Engineer: The target is a bacterial two-component system response regulator: MKKILIVEDQEEIRELIRVTLEFDDYDIQEAPNGDEGLRKAASFRPDLILLDVMMPGGLNGLQVCQRIKSDAALKRTKVILLTARGQEADRQAGLQAGADEYLIKPFSPLELMKVIGKVIR

The starting nanobody, numbered sequentially along its chain, is: EVQLVESGGGLVEAGGSLRLSCVASGLTSSILAMAWFRQVPGQEREFVSHIRWATGRTYYADSVKGRFTISRDNAKNAMYLQMNELKPDDTAVYYCAASAVITAELSRPELYAFWGQGTQVTVSS

Analyst: All structures and binding changes here are computed predictions, unconfirmed by measurement.

Engineer: The binder's Tyr112, in CDR3, has no steady contact with the target. Does the Y112F variant hold on more tightly?

Analyst: Seemingly not; its predicted grip loosens. No reliable pose emerges, and the contacts don't explain why losing the hydroxyl matters.

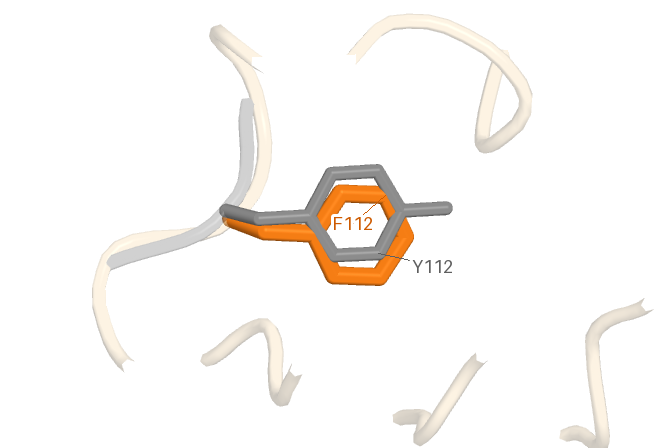
Y112F, with the old side chain gray and the new one orange; target residues, otherwise blue, are too distant to appear. Only one of the repeated predictions is pictured each time, with dashes for its possible hydrogen bonds; the discussion ignores those that don't recur across predictions.

Engineer: Arg52 in CDR2 forms a salt bridge with target Glu12. What does R52L do to the interaction?

Analyst: It is predicted to tighten it, and this design becomes the current lead. Leu52 rests against target Glu15 and Leu16. Binder His50 gains a hydrogen bond to Glu12, while binder Thr55 touches and hydrogen-bonds to Glu15. The binder's Arg57 loses Glu12, and its Ile102 loses target Pro109. A compact hydrophobic side chain probably lets CDR2 settle better against this helix.

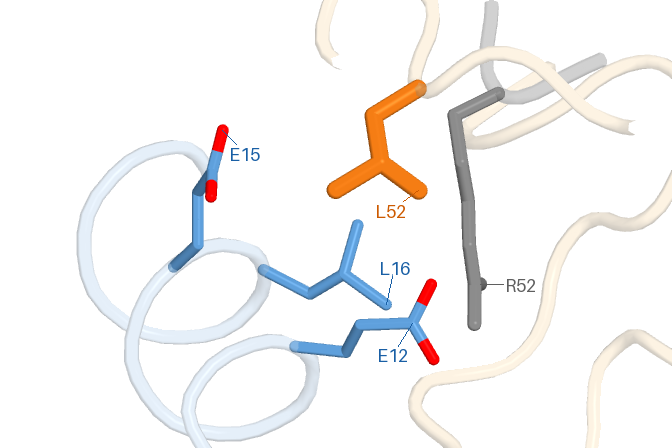
R52L beside target Glu12, Glu15 and Leu16.

Engineer: Leu32 in CDR1 lies against target Pro109. L32F: keep or toss, binding-wise?

Analyst: Toss; predicted binding worsens sharply. The complex has no dependable arrangement, perhaps because the ring is too bulky beside the proline.

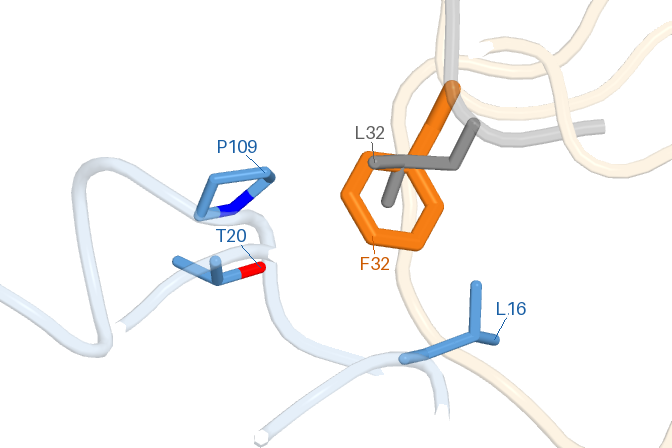
L32F with target Leu16, Thr20 and Pro109.

Engineer: Thr55 in CDR2 touches and hydrogen-bonds to target Glu15. If the binder carried T55Q, would binding get stronger?

Analyst: No, it would be expected to weaken. Gln55 hydrogen-bonds to the backbone of Glu15 and contacts both that residue and target Val19. The added reach may not repay the cost of immobilizing a longer, flexible side chain.

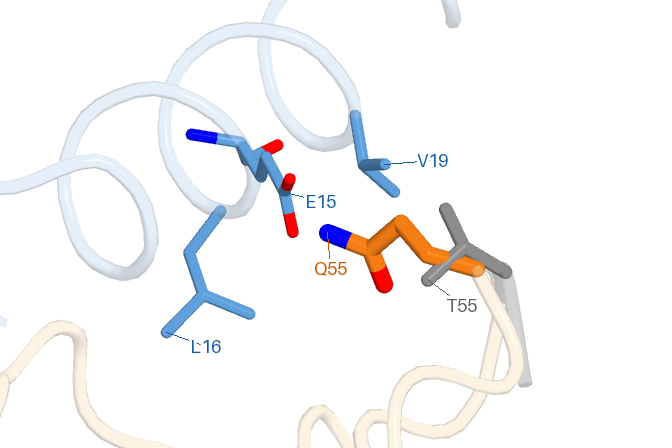
T55Q near target Glu15, Leu16 and Val19.

Engineer: Ala100 in CDR3 only grazes target Ser108 and Pro109. Is A100F an improvement over the current lead?

Analyst: No, it's predicted to be on par, so alanine stays. Phe100 merely skims the same residues, suggesting that the ring finds little surface to bury.

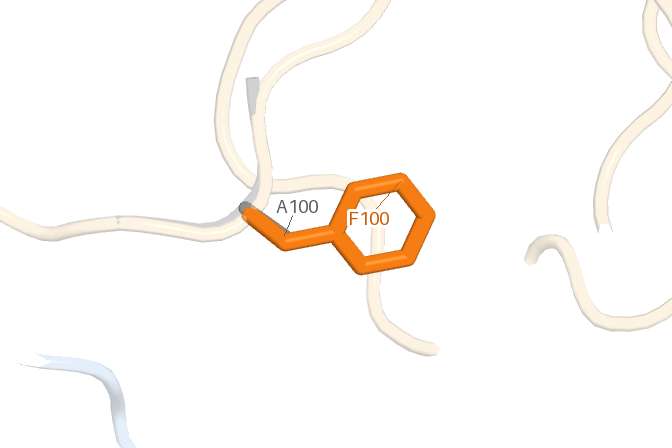
A100F, with no target residue near enough to draw.

Engineer: Ala104 in CDR3 sits against target Gln10 and Ile13. Does A104G strengthen binding?

Analyst: Yes, modelled binding strengthens, making this the current lead. Gly104 only brushes target Gln10, Glu12 and Ile13, and binder Leu52 loses contact with target Leu16. Those losses don't explain the gain; glycine may relieve crowding or let the loop bend more comfortably.

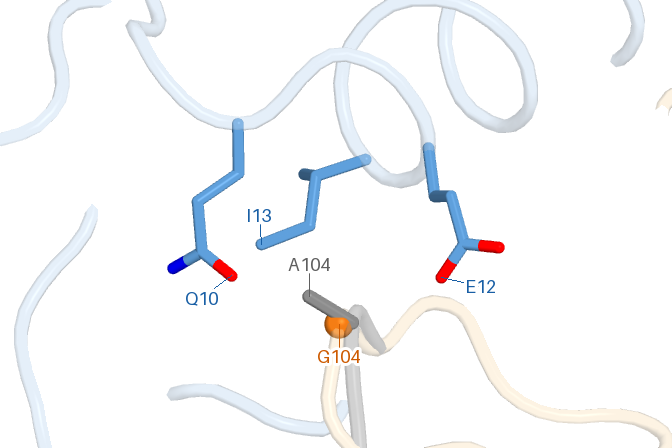
A104G beside target Gln10, Glu12 and Ile13.

Engineer: Given how lightly Gly104 meets that patch, does the G104S variant hold on more tightly?

Analyst: Seemingly not; its computed grip stays similar, and glycine remains. Ser104 hydrogen-bonds to target Gln10 and leans on Ile13. That bond may just offset the cost of restoring a side chain.

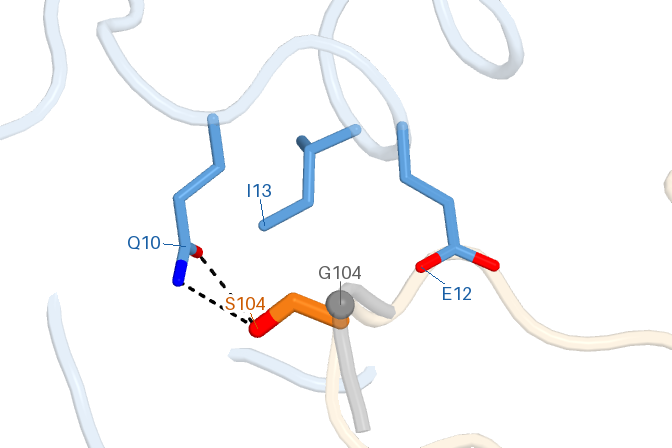
G104S with target Gln10, Glu12 and Ile13.

Engineer: Thr103 in CDR3 makes glancing contact with target Ile13, Leu16 and Pro106. Say what T103F does to the interaction.

Analyst: It loosens it greatly in the prediction, leaving no trustworthy pose. Threonine may help shape the loop, or there may be no room for a ring.

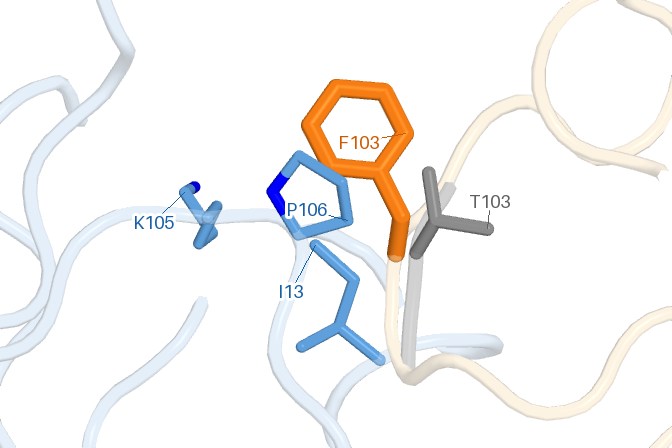
T103F near target Ile13, Lys105 and Pro106.

Engineer: Ile102 in CDR3 nestles against target Leu16, Ile17 and Phe107, with a hydrogen bond between its backbone and that of Phe107. I102L: keep or toss?

Analyst: Toss; computed binding is far worse, and the binder's placement becomes uncertain. The replacement preserves size and hydrophobicity but moves the branch point, so this site probably selects for isoleucine's shape.

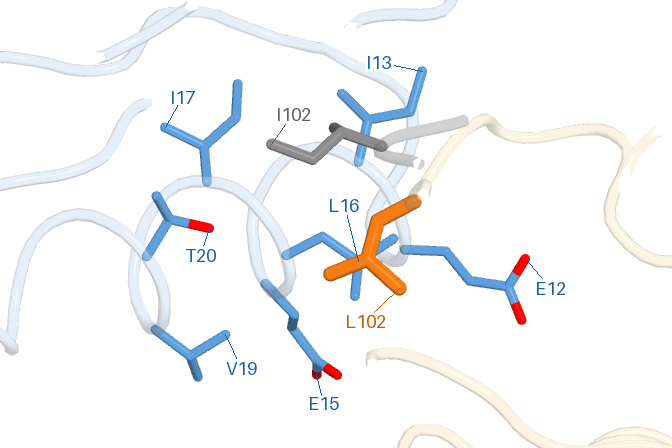
I102L laid onto the earlier design's pose, with target residues including Ile13, Leu16 and Ile17.

Engineer: Binder Thr55 still hydrogen-bonds to target Glu15. With T55D, would binding get stronger?

Analyst: No, it would be expected to weaken severely. No convincing pose results, but placing a negative charge beside Glu15 likely trades a hydrogen bond for repulsion.

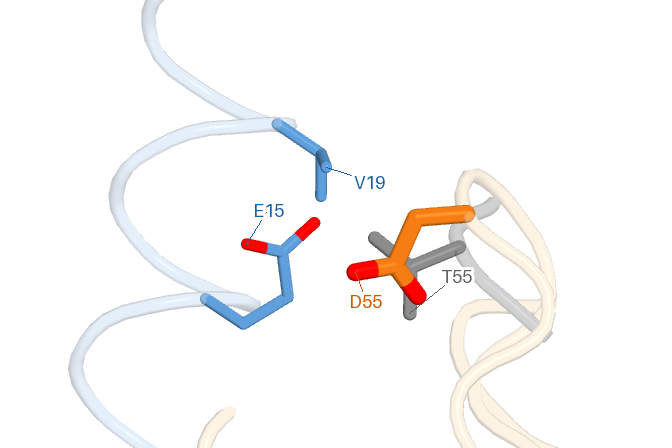
T55D beside target Glu15 and Val19.

Engineer: Arg57 in CDR2 now lies along target Glu11 and Glu15, forming salt bridges with both. Is R57I an improvement over the current lead?

Analyst: No, it's a predicted step backward. Ile57 still touches Glu15, but the salt bridges disappear, as does binder Thr55's hydrogen bond. Positive charge appears useful at this spot on the acidic helix.

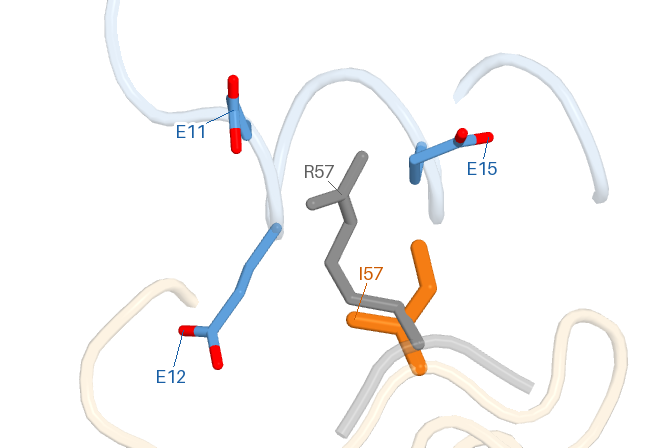
R57I with target Glu11, Glu12 and Glu15.

Engineer: Leu52 in CDR2 rests on target Glu15. Does L52F strengthen binding?

Analyst: No, modelled binding gets much weaker, with no well-defined pose. Since leucine outperforms both arginine and phenylalanine, the space probably suits a medium-sized aliphatic group.

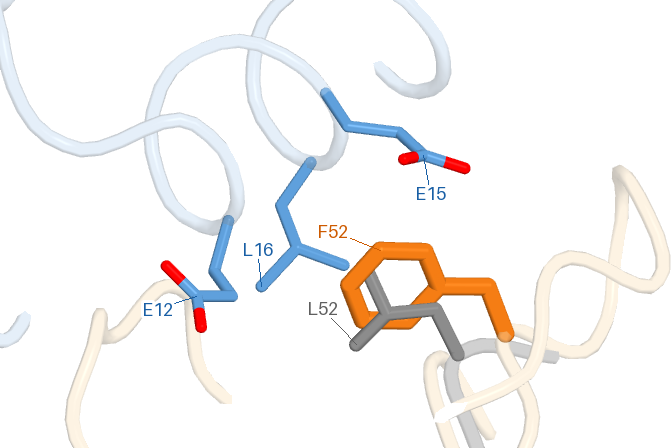
L52F near target Glu12, Glu15 and Leu16.

Engineer: Gly104 in CDR3 hardly reaches target Gln10, Glu12 and Ile13. Does the G104L variant hold on more tightly?

Analyst: Seemingly not; its predicted grip loosens drastically, and its contacts can't be assigned reliably. The site looks cramped: alanine carries a cost, serine may compensate by hydrogen bonding, and leucine is probably too large.

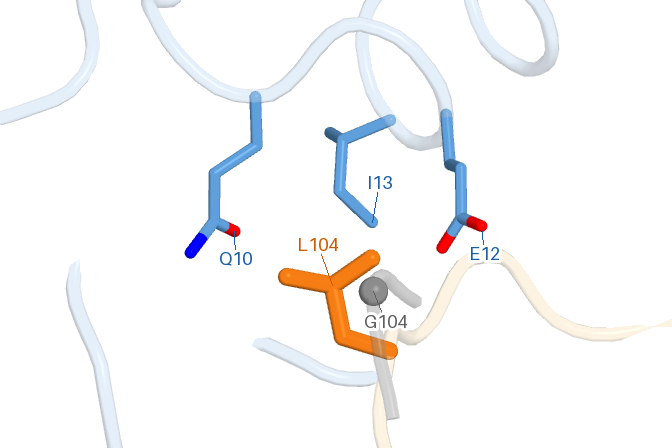
G104L beside target Gln10, Glu12 and Ile13.

Engineer: Leu106 in CDR3 just brushes target Glu12. What does L106F do to the interaction?

Analyst: It tightens the modelled interaction, and this design becomes the current lead. Phe106 presses against target Leu16, which binder Leu52 also touches again. The ring likely covers hydrophobic surface that leucine misses.

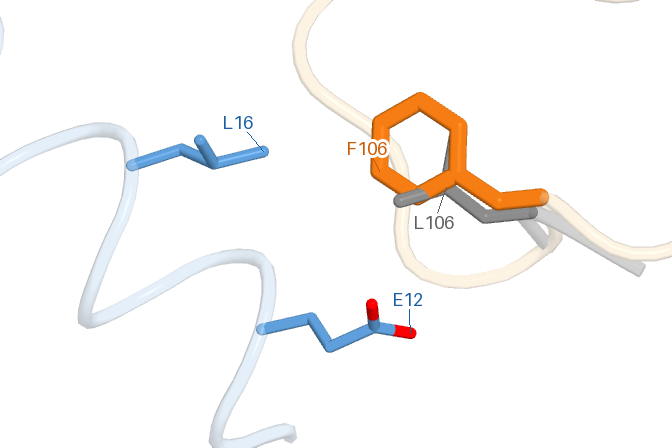
L106F with target Glu12 and Leu16.

Engineer: Binder Phe106 now sits on target Leu16. F106I: keep or toss?

Analyst: Toss; predicted binding worsens greatly. Ile106 loses Leu16 and only grazes target Glu12, much like leucine. Hydrophobicity alone seems insufficient without the ring's reach.

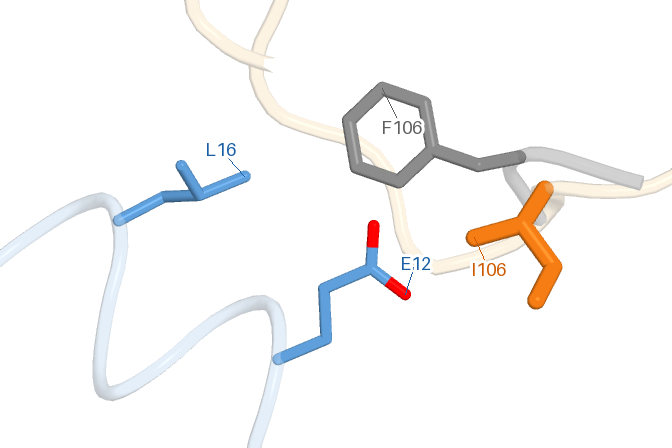
F106I near target Glu12 and Leu16.

Engineer: Which design is best overall?

Analyst: R52L+A104G+L106F, which has a confidently modelled interface and is predicted to bind far better than the start: EVQLVESGGGLVEAGGSLRLSCVASGLTSSILAMAWFRQVPGQEREFVSHILWATGRTYYADSVKGRFTISRDNAKNAMYLQMNELKPDDTAVYYCAASAVITGEFSRPELYAFWGQGTQVTVSS

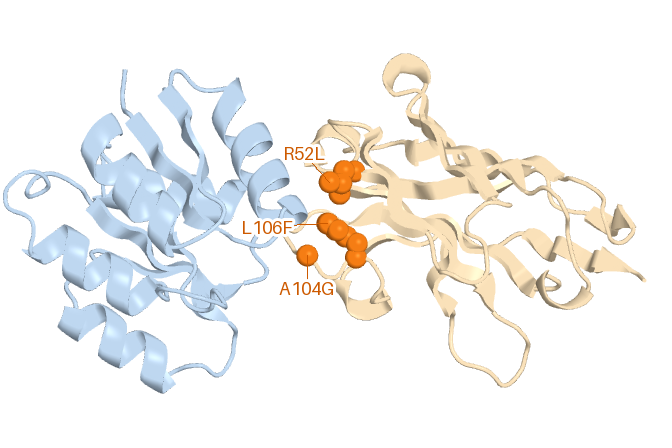
The whole final complex, with the target pale blue, the binder pale orange and the side chains changed by R52L+A104G+L106F as orange spheres.

Engineer: What does this target want from a binder?

Analyst: The predictions favor closely fitted nonpolar side chains over its hydrophobic patch. Binder Ile102 is central, contacting target Ile13, Leu16, Ile17, Phe107 and Pro109 while pairing backbones with Phe107. Binder Leu52 and the aromatic Phe106 cover target Leu16, and binder Leu32 meets Pro109. The binder's Ala54, Val101 and Leu111 add packing, though no replacement tests them.

Along the acidic helix, they favor hydrogen-bond donors and well-placed positive charge: binder Thr55 and Arg57 engage target Glu15, while the untested His50 and Tyr59 of the binder meet Glu12. They also favor glycine or serine at binder position 104, and retaining Thr103 and Tyr112.

They disfavor phenylalanine at binder positions 32, 52 and 103, leucine at 102 or 104, aspartate or glutamine at 55, and isoleucine at 57 or 106.